Client: A glutamate on one of the target's helices stands out, a charge among largely greasy neighbours beside a strand. The target is a dihydroneopterin aldolase/epimerase domain-containing protein from an unclassified Helicobacter, and the binder is a 63-residue minibinder.

Target sequence: MQFTLIIQDLKLKIIIGILESERLIPQEILLEGKITYEYTHSNFVDYIKIKDCIKKLLENNQYQLLEEALLDIIEKLKDHFQSIQSIKLSLKKLKITPDCTVGVEINHSF

Starting binder: GVRPDRTEFTYELRLRDPDGSILDASVTVPAAFRERFAPYVHGPDRERLLELFEEGAAALAAQ

This is the structural model for those sequences.
Amino acid sequence: MQFTLIIQDLKLKIIIGILESERLIPQEILLEGKITYEYTHSNFVDYIKIKDCIKKLLENNQYQLLEEALLDIIEKLKDHFQSIQSIKLSLKKLKITPDCTVGVEINHSF
Amino acid sequence: GVRPDRTEFTYELRLRDPDGSILDASVTVPAAFRERFAPYVHGPDRERLLELFEEGAAALAAQ
Repeated sequence: MQFTLIIQDLKLKIIIGILESERLIPQEILLEGKITYEYTHSNFVDYIKIKDCIKKLLENNQYQLLEEALLDIIEKLKDHFQSIQSIKLSLKKLKITPDCTVGVEINHSF
Repeated sequence: GVRPDRTEFTYELRLRDPDGSILDASVTVPAAFRERFAPYVHGPDRERLLELFEEGAAALAAQ
């Protein structure tokens, strides 16, 4: 049986990016996604554990590229939660400029 | 592990004009083509972002 875990409106303030200011000043990012996994009675994927894993990776690694962060996160999530079948995950820089929001979404099937 | 042939990236751009109007643009590319779009999400130049976005979309359409 296939279940989808939905992540919405997860906002974090982290070091990410290649610009000089981005390496020094935490910026607000928005993380959203959908994680599809095979549910059996004994292997429920816990949203709190998923969220904590993502937060630790983003807060601790000071990634440079959004693509780099997304690739590492989905790999680590699969490693911790083997029942994951696919991940769609996006990161957006909310305040990179006054009039522009940029983001990247990864879509991967294991 | 993560497989490039099963991986896609969607690049998203939202521009907000002072009058409140919004322009949204997006393009989806295979992971192998991400280098064409990587400068757009990491550069601060709004005009350059739009140019790269348009070029990437045209390159995908030509495939």

Consultant: That is the target's Glu67. In the starting design, the binder's Tyr11 and His42 hydrogen-bond to it, while the binder's first strand pairs with the target from Asp99 to Asn107. All structures and binding changes here come from computation, with nothing measured in a lab.

Client: The first trial makes the binder substitutions Val2Leu and Arg6Asn. Val2 rests on the target's Ile74, Glu75 and His108, and Arg6's backbone bonds to His108. Is predicted binding unchanged?

Consultant: Yes, essentially, so the start remains the baseline. Leu2 only grazes the target's Phe110, and Asn6 pairs its backbone with the target's Ser109. This loop seems to tolerate some rearrangement.

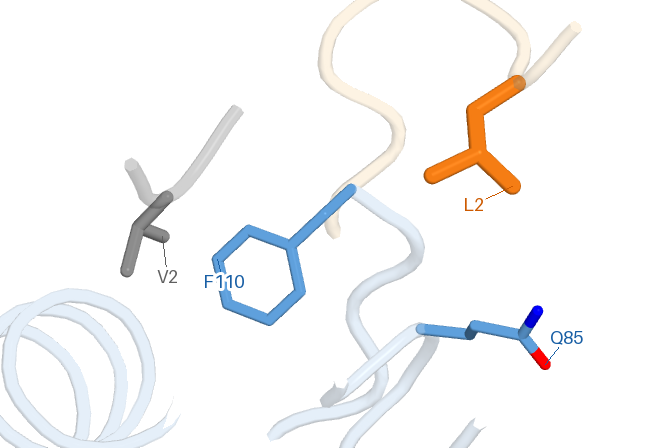
Val2Leu near the target's Gln85 and Phe110, with the old side chain gray, the new one orange and target residues blue. These views use one predicted model apiece and draw its polar contacts as dashes; some don't hold up in repeat predictions, and the text doesn't count them.

Client: Next come Tyr11Arg and Arg14Gln. Tyr11 lies against the target's Glu67 and Val104, and Arg14 pairs its backbone with Thr101. Is the variant predicted to be tighter or looser than the baseline?

Consultant: Looser, and it has no reliable placement on the target. Arginine might seem a natural partner for a glutamate, but it may not replace the ring's packing. Either substitution could be responsible.

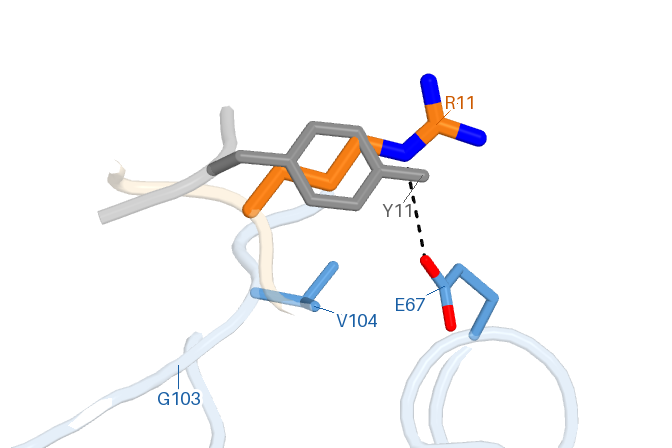
Tyr11Arg with the target's Glu67, Gly103 and Val104.

Client: Consider Glu8Thr with Ala38Arg. Glu8 pairs its backbone with the target's Asn107, and Ala38 just brushes Glu67. A stronger or weaker binder in the prediction?

Consultant: Neither; it is predicted to bind about equally, and the baseline stays. Thr8 keeps the backbone bond, which needs no particular side chain. Arg38 reaches the target's Leu65 without evident benefit.

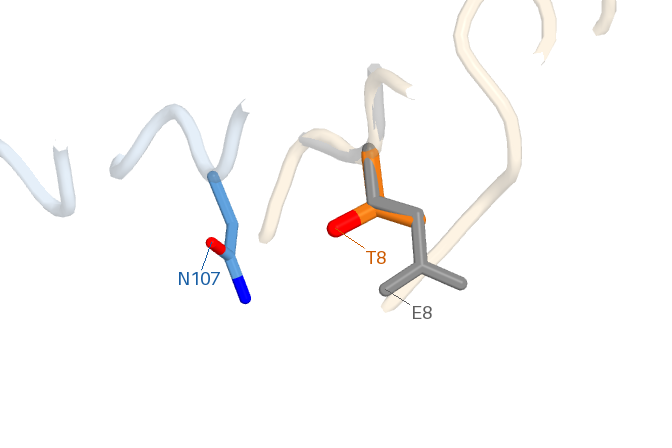
Glu8Thr beside the target's Asn107.

Client: Now Glu12Pro, His42Tyr and Leu49Phe. Glu12 forms a salt bridge with the target's Lys92 and a backbone bond with Gly103, close to Glu105. His42 touches the target's Ile18, Leu65 and Glu67, while Leu49 skims Cys100 and Val102. Would you expect a destabilised complex?

Consultant: Yes, it is likely destabilised, and no dependable pose emerges. Proline lacks the amide hydrogen used in strand pairing, making it a suspect, though the two larger rings could also crowd the interface.

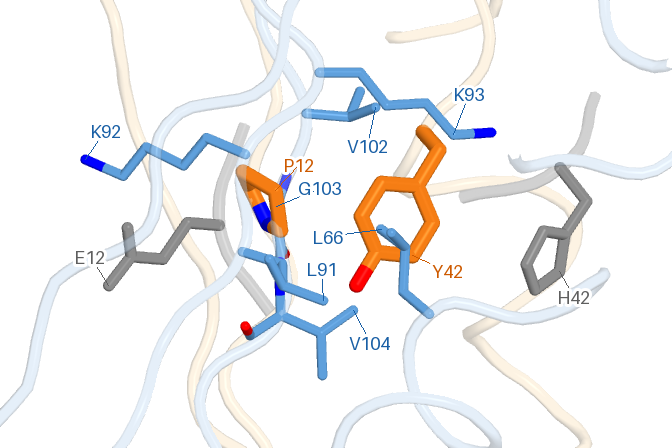
His42Tyr and Glu12Pro, laid onto the earlier pose, near the target's Leu66, Lys92, Lys93 and Gly103.

Client: Judge Arg3His, Phe9His and His42Asn together. Arg3 hardly meets the target's His108, Phe9 nestles against Glu67, Leu71, Val104 and Ile106, and His42 has the contacts just described. Does predicted binding drop?

Consultant: Yes, it drops, and the binder's position becomes uncertain. A polar histidine may suit Phe9's greasy surroundings poorly, but this trial cannot separate the three substitutions.

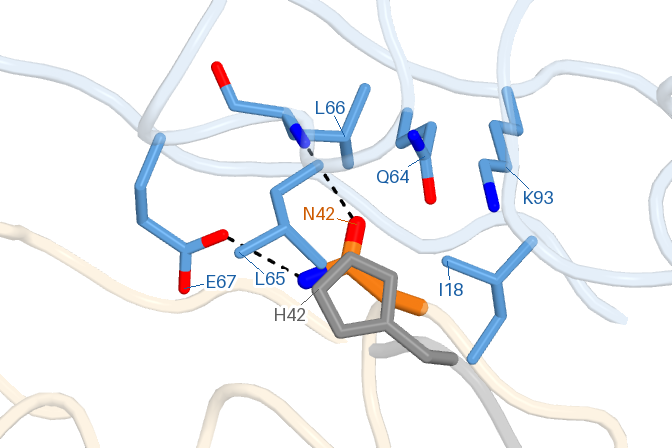
His42Asn among the target's Ile18, Leu65, Leu66, Glu67 and Lys93.

Client: What about Phe9Leu with Tyr11Arg? Both original rings cover the target's Glu67 and Val104. Does modelled binding stay the same?

Consultant: No, it goes down, again without a trustworthy pose. Leucine is hydrophobic but smaller, and arginine is flexible and charged. The flat rings probably fill the space between the target's helix and strand better.

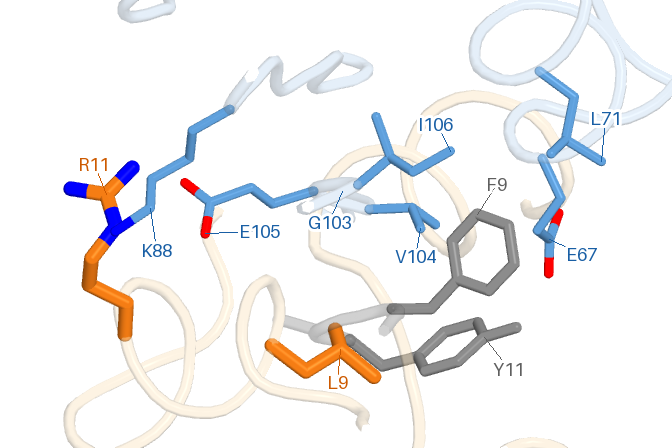
Phe9Leu and Tyr11Arg, laid onto the earlier pose, with the target's Glu67, Leu71, Val104 and Ile106.

Client: Take Pro4Leu and Glu12Tyr. Pro4 has no consistent target contact, and Glu12 sits between the target's Lys92 and Glu105. Tighter or looser, as computed?

Consultant: Predicted tighter, so this becomes the baseline. Tyr12 keeps the backbone bond and lies across the target's Lys92, Gly103 and Glu105. Leu4 grazes the target's Leu71, and the binder's His42 gains a bond to Lys93. Covering the glycine and removing a repulsion between glutamates may outweigh the lost salt bridge, although Leu4 could contribute.

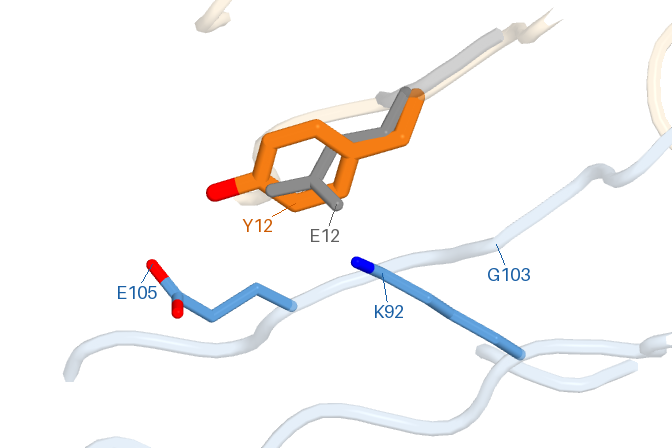
Glu12Tyr with the target's Lys92, Gly103 and Glu105.

Client: Then Val2Ile, Glu8Thr and His42Asn. Val2 and Glu8 have their original contacts. His42 now packs against the target's Ile18, Leu65 and Leu66 and bonds to Glu67 and Lys93. Which describes the prediction, stronger or weaker?

Consultant: A stronger predicted binder, and all three carry forward. Ile2 extends its packing to the target's Leu71 and Phe110, and Thr8 maintains the strand pairing. Asn42 bonds to both Glu67 and the backbone of the target's Leu66, plausibly a good fit for a compact amide. The binder's Arg46 trades its salt bridge with Asp99 for packing on Cys100. No single substitution can take the credit, but Asn42 is evidently tolerated here.

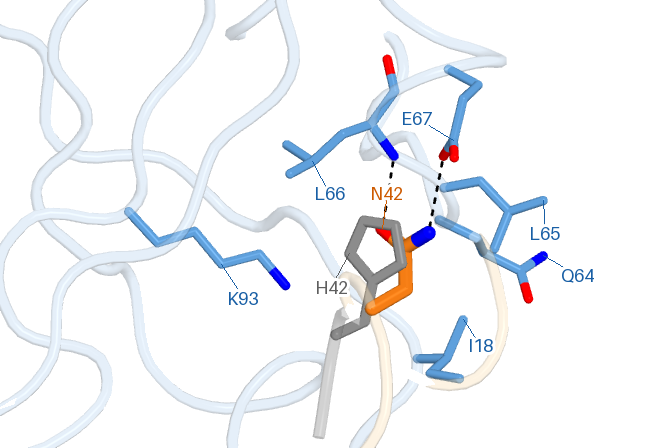
His42Asn with the target's Ile18, Leu65, Leu66, Glu67 and Lys93.

Client: Arg6Glu comes with Val41Glu. Arg6 bonds to the target's His108 and Ser109, and Val41 sits on Val102 and Val104. Should we expect the complex to be less stable?

Consultant: Yes, it likely is, so the baseline stands. Glu6 makes only glancing contact. Glu41 moves toward the target's Leu65 and Leu66, bonding to the latter's backbone, while the binder's Asn42 loses that bond. Bringing another negative charge near Glu67 and abandoning the valines are plausible costs.

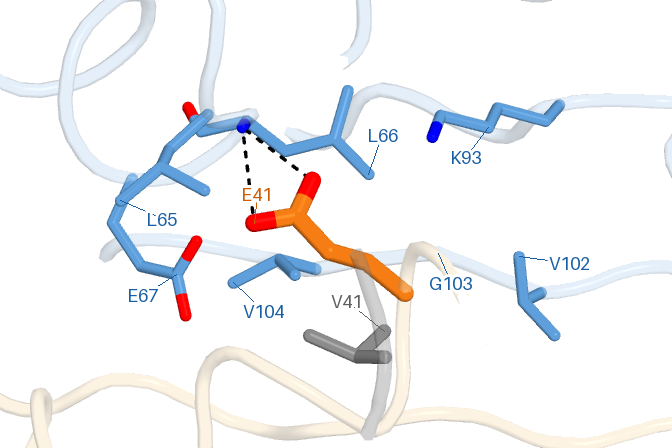
Val41Glu among the target's Leu65, Leu66, Glu67, Val102 and Val104.

Client: Judge Leu13His with Asn42Phe. Leu13 lightly touches the target's Cys100 through Val102, and Asn42 bonds to Leu66 and Glu67. Does computed binding fall?

Consultant: Yes, sharply. His13 packs against the target's Val102, but Phe42 merely skims Cys100 and Val102. The binder's Val41, Pro44 and Arg46 also lose packing. A large ring unable to make asparagine's bonds may displace this whole stretch, though His13 may share the blame.

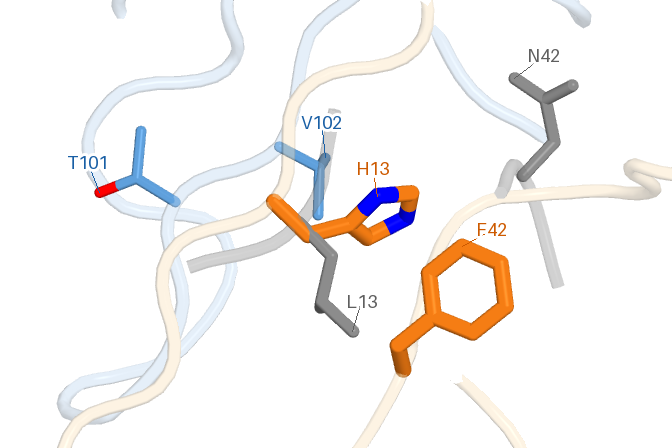
Asn42Phe and Leu13His near the target's Thr101 and Val102, with the old binder laid onto the new pose.

Client: Next are Gly1Val, Thr10Gly and Leu15Ile. Gly1 brushes the target's Glu75, Thr10 pairs its backbone with Glu105, and Leu15 leans on Cys100. Is predicted binding unaffected?

Consultant: No, it falls a long way, leaving no convincing pose. Glycine favors strands much less than threonine and may loosen the pairing, but the other substitutions are not cleared.

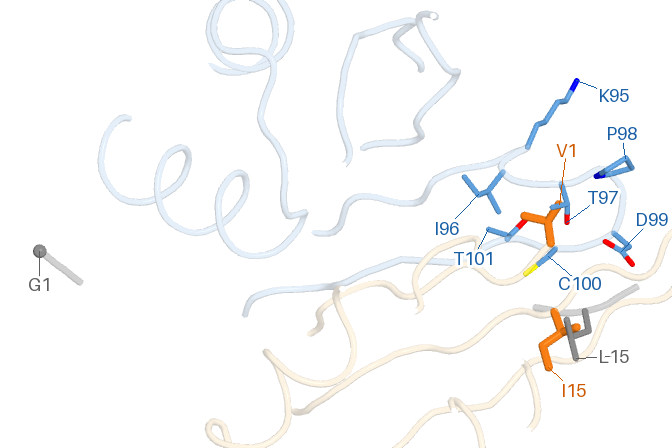
Gly1Val and Leu15Ile, laid onto the earlier pose, with the target's Lys95 through Thr101.

Client: How about Thr8Ser and Val41Phe? Thr8 pairs with the target's Asn107, and Val41 contacts Val102 and Val104. Is the modelled binding tighter or looser?

Consultant: Looser in the prediction. Ser8 retains the backbone bond, but Phe41 finds no lasting contact, and the binder's Asn42 loses its bond to Leu66. The space over the target's valines may be too small for a ring.

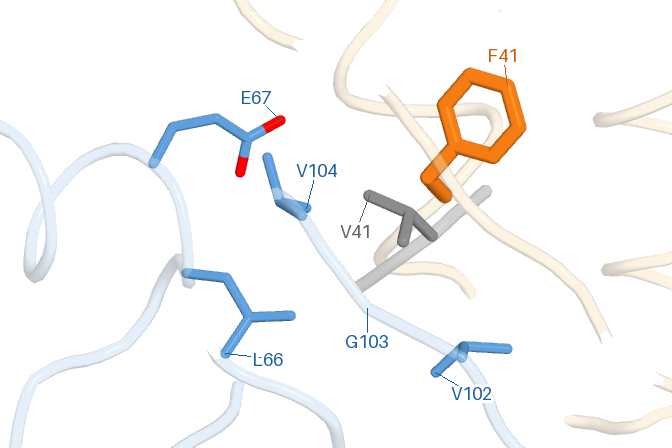
Val41Phe near the target's Leu66, Glu67, Val102 and Val104.

Client: Now Arg14Pro and Arg46Ala. Arg14 pairs with the target's Thr101, and Arg46 lies along Ile96, Cys100 and Val102. Stronger or weaker than the baseline, by prediction?

Consultant: A weaker predicted binder. Pro14 packs on the target's Cys100 and Val102 but loses the backbone bond, and the binder's Arg16 loses its pairing with Asp99. Ala46 reaches only the target's Ile96. The strand end appears to fray, and reduced packing at position 46 may add to that.

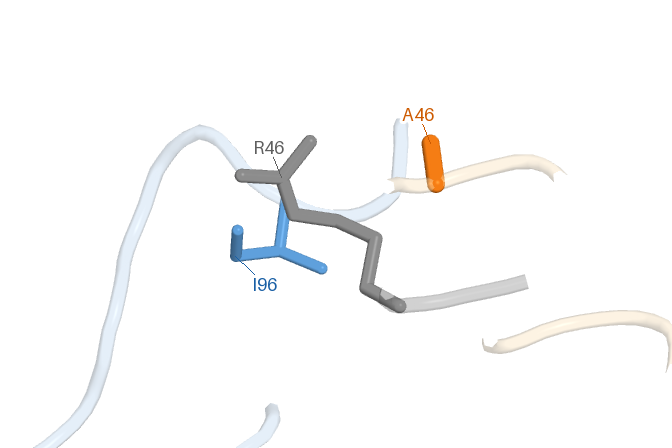
Arg46Ala beside the target's Ile96, with the old binder laid onto the new pose.

Client: Consider Arg6Gly and Arg46Pro. Arg6 holds the target's His108 and Ser109, and Arg46 covers Ile96, Cys100 and Val102. Would you expect these to destabilise the complex?

Consultant: No, it is likely stabilised, and this is the new baseline. Pro46 keeps packing on the target's Cys100 and Val102, while Gly6 only brushes Asn107. The binder's Thr7 gains packing on His108 and its Arg34 on Glu67, although Ile2 loses some. Proline may steady the start of the binder's second helix, but the contacts do not clearly explain the gain.

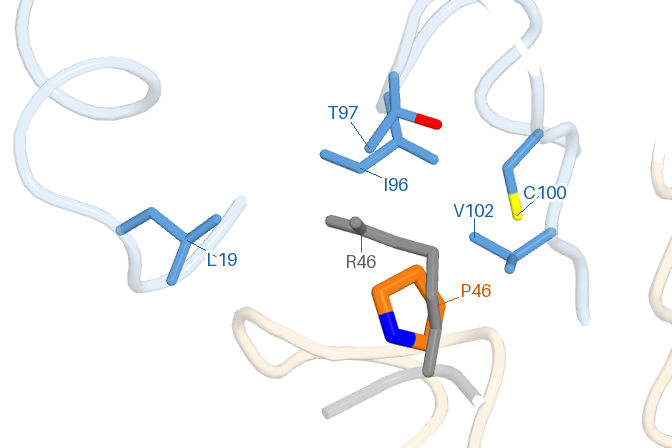
Arg46Pro with the target's Leu19, Ile96, Cys100 and Val102.

Client: Judge Leu49Arg with Glu54Arg. Leu49 scarcely touches the target's Val102, and Glu54 has no regular target contact. Does predicted binding drop?

Consultant: Yes, steeply. Arg49 packs against the target's Val102, while the binder's Pro46 loses both its contacts. Arg54 stays clear of the target. A long charged side chain may be intruding on a greasy patch.

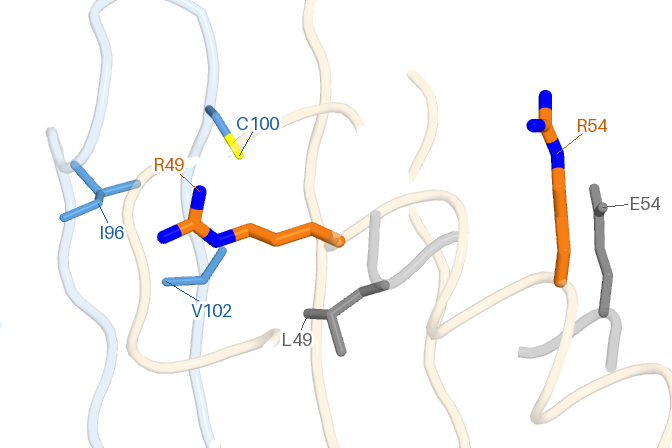
Leu49Arg and Glu54Arg, with the target's Ile96, Cys100 and Val102.

Client: Then Thr8Asn, Arg14Tyr and Pro44Arg. Thr8 and Arg14 pair with the target's Asn107 and Thr101 respectively, and Pro44 rests on Leu19. Does computed binding hold steady?

Consultant: No, it goes down greatly. Yet all three contacts survive, and Tyr14 adds packing on the target's Thr101. The binder's Arg34 does leave Glu67, but the contacts hardly account for so large a loss. The binder's own shape may suffer without the loop proline.

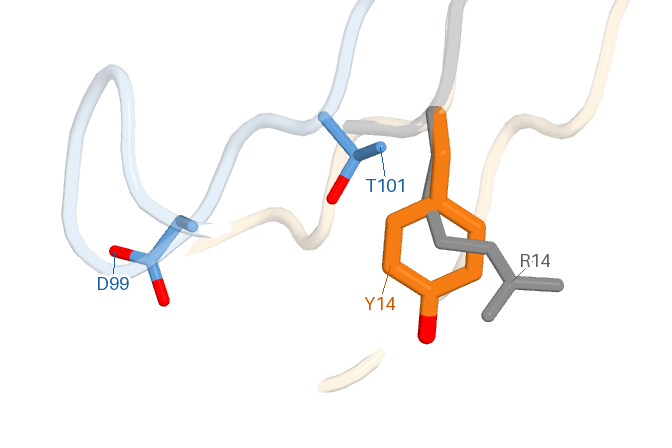
Arg14Tyr near the target's Asp99 and Thr101.

Client: What of Ser26Glu with Leu49Arg? Ser26 makes no steady contact, and Leu49 just reaches the target's Val102. Predicted tighter or looser?

Consultant: Predicted looser. Glu26 remains off the interface, while Arg49 settles on the target's Cys100 and Val102 and the binder's Pro46 loses Val102. That loss accompanies both Arg49 variants, suggesting the arginine competes with the proline.

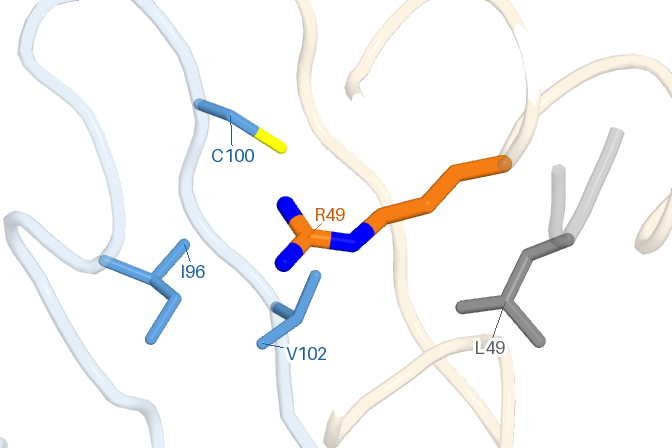
Leu49Arg with the target's Ile96, Cys100 and Val102.

Client: Take Gly1Tyr and Phe9His. Gly1 grazes the target's Glu75, and Phe9 packs against Glu67, Leu71, Val104 and Ile106. A stronger or weaker binder in the prediction?

Consultant: A much weaker predicted binder, with no reliable pose. Every variant replacing Phe9 fares poorly, which points to that ring, though none changes it alone.

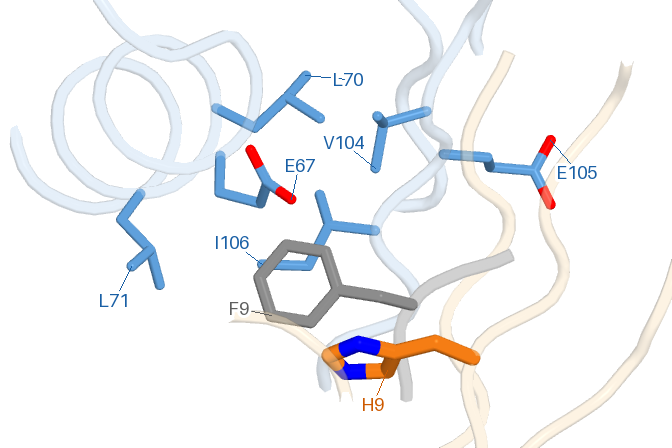
Phe9His, laid onto the earlier pose, among the target's Glu67, Leu71, Val104 and Ile106.

Client: Which design comes out best overall?

Consultant: The baseline carrying Val2Ile, Pro4Leu, Arg6Gly, Glu8Thr, Glu12Tyr, His42Asn and Arg46Pro. It is predicted to bind far better than the start, with a confidently modelled interface.

Final binder: GIRLDGTTFTYYLRLRDPDGSILDASVTVPAAFRERFAPYVNGPDPERLLELFEEGAAALAAQ

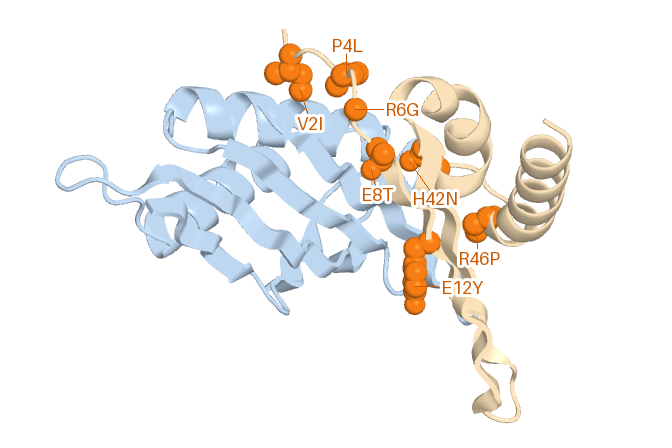
The final complex, with the target pale blue, the binder pale orange and side chains that differ from the start as orange spheres.

Client: So what does this target want from a binder?

Consultant: The predictions favor an unbroken strand, with binder positions 8, 10, 12, 14 and 16 pairing along the target's Asn107 to Asp99. They favor aromatic rings on both faces: Phe9 and Tyr11 around the target's Glu67 and Val104, and Tyr12 over Gly103.

Elsewhere they favor compact side chains. The binder's Asn42 bonds to the target's Glu67 and Leu66 backbone, and its Val41, Pro44 and Pro46 cover the target's Leu19, Cys100, Val102 and Val104. The binder's Ile2 adds packing near Ile74, while position 6 can do without its arginine.

Since substitutions always come in groups, the cautions are inferences. The predictions disfavor proline or glycine within the pairing strand, replacing the rings at 9 and 11, bulky rings at 41 or 42, glutamate at 41, and arginine at 49.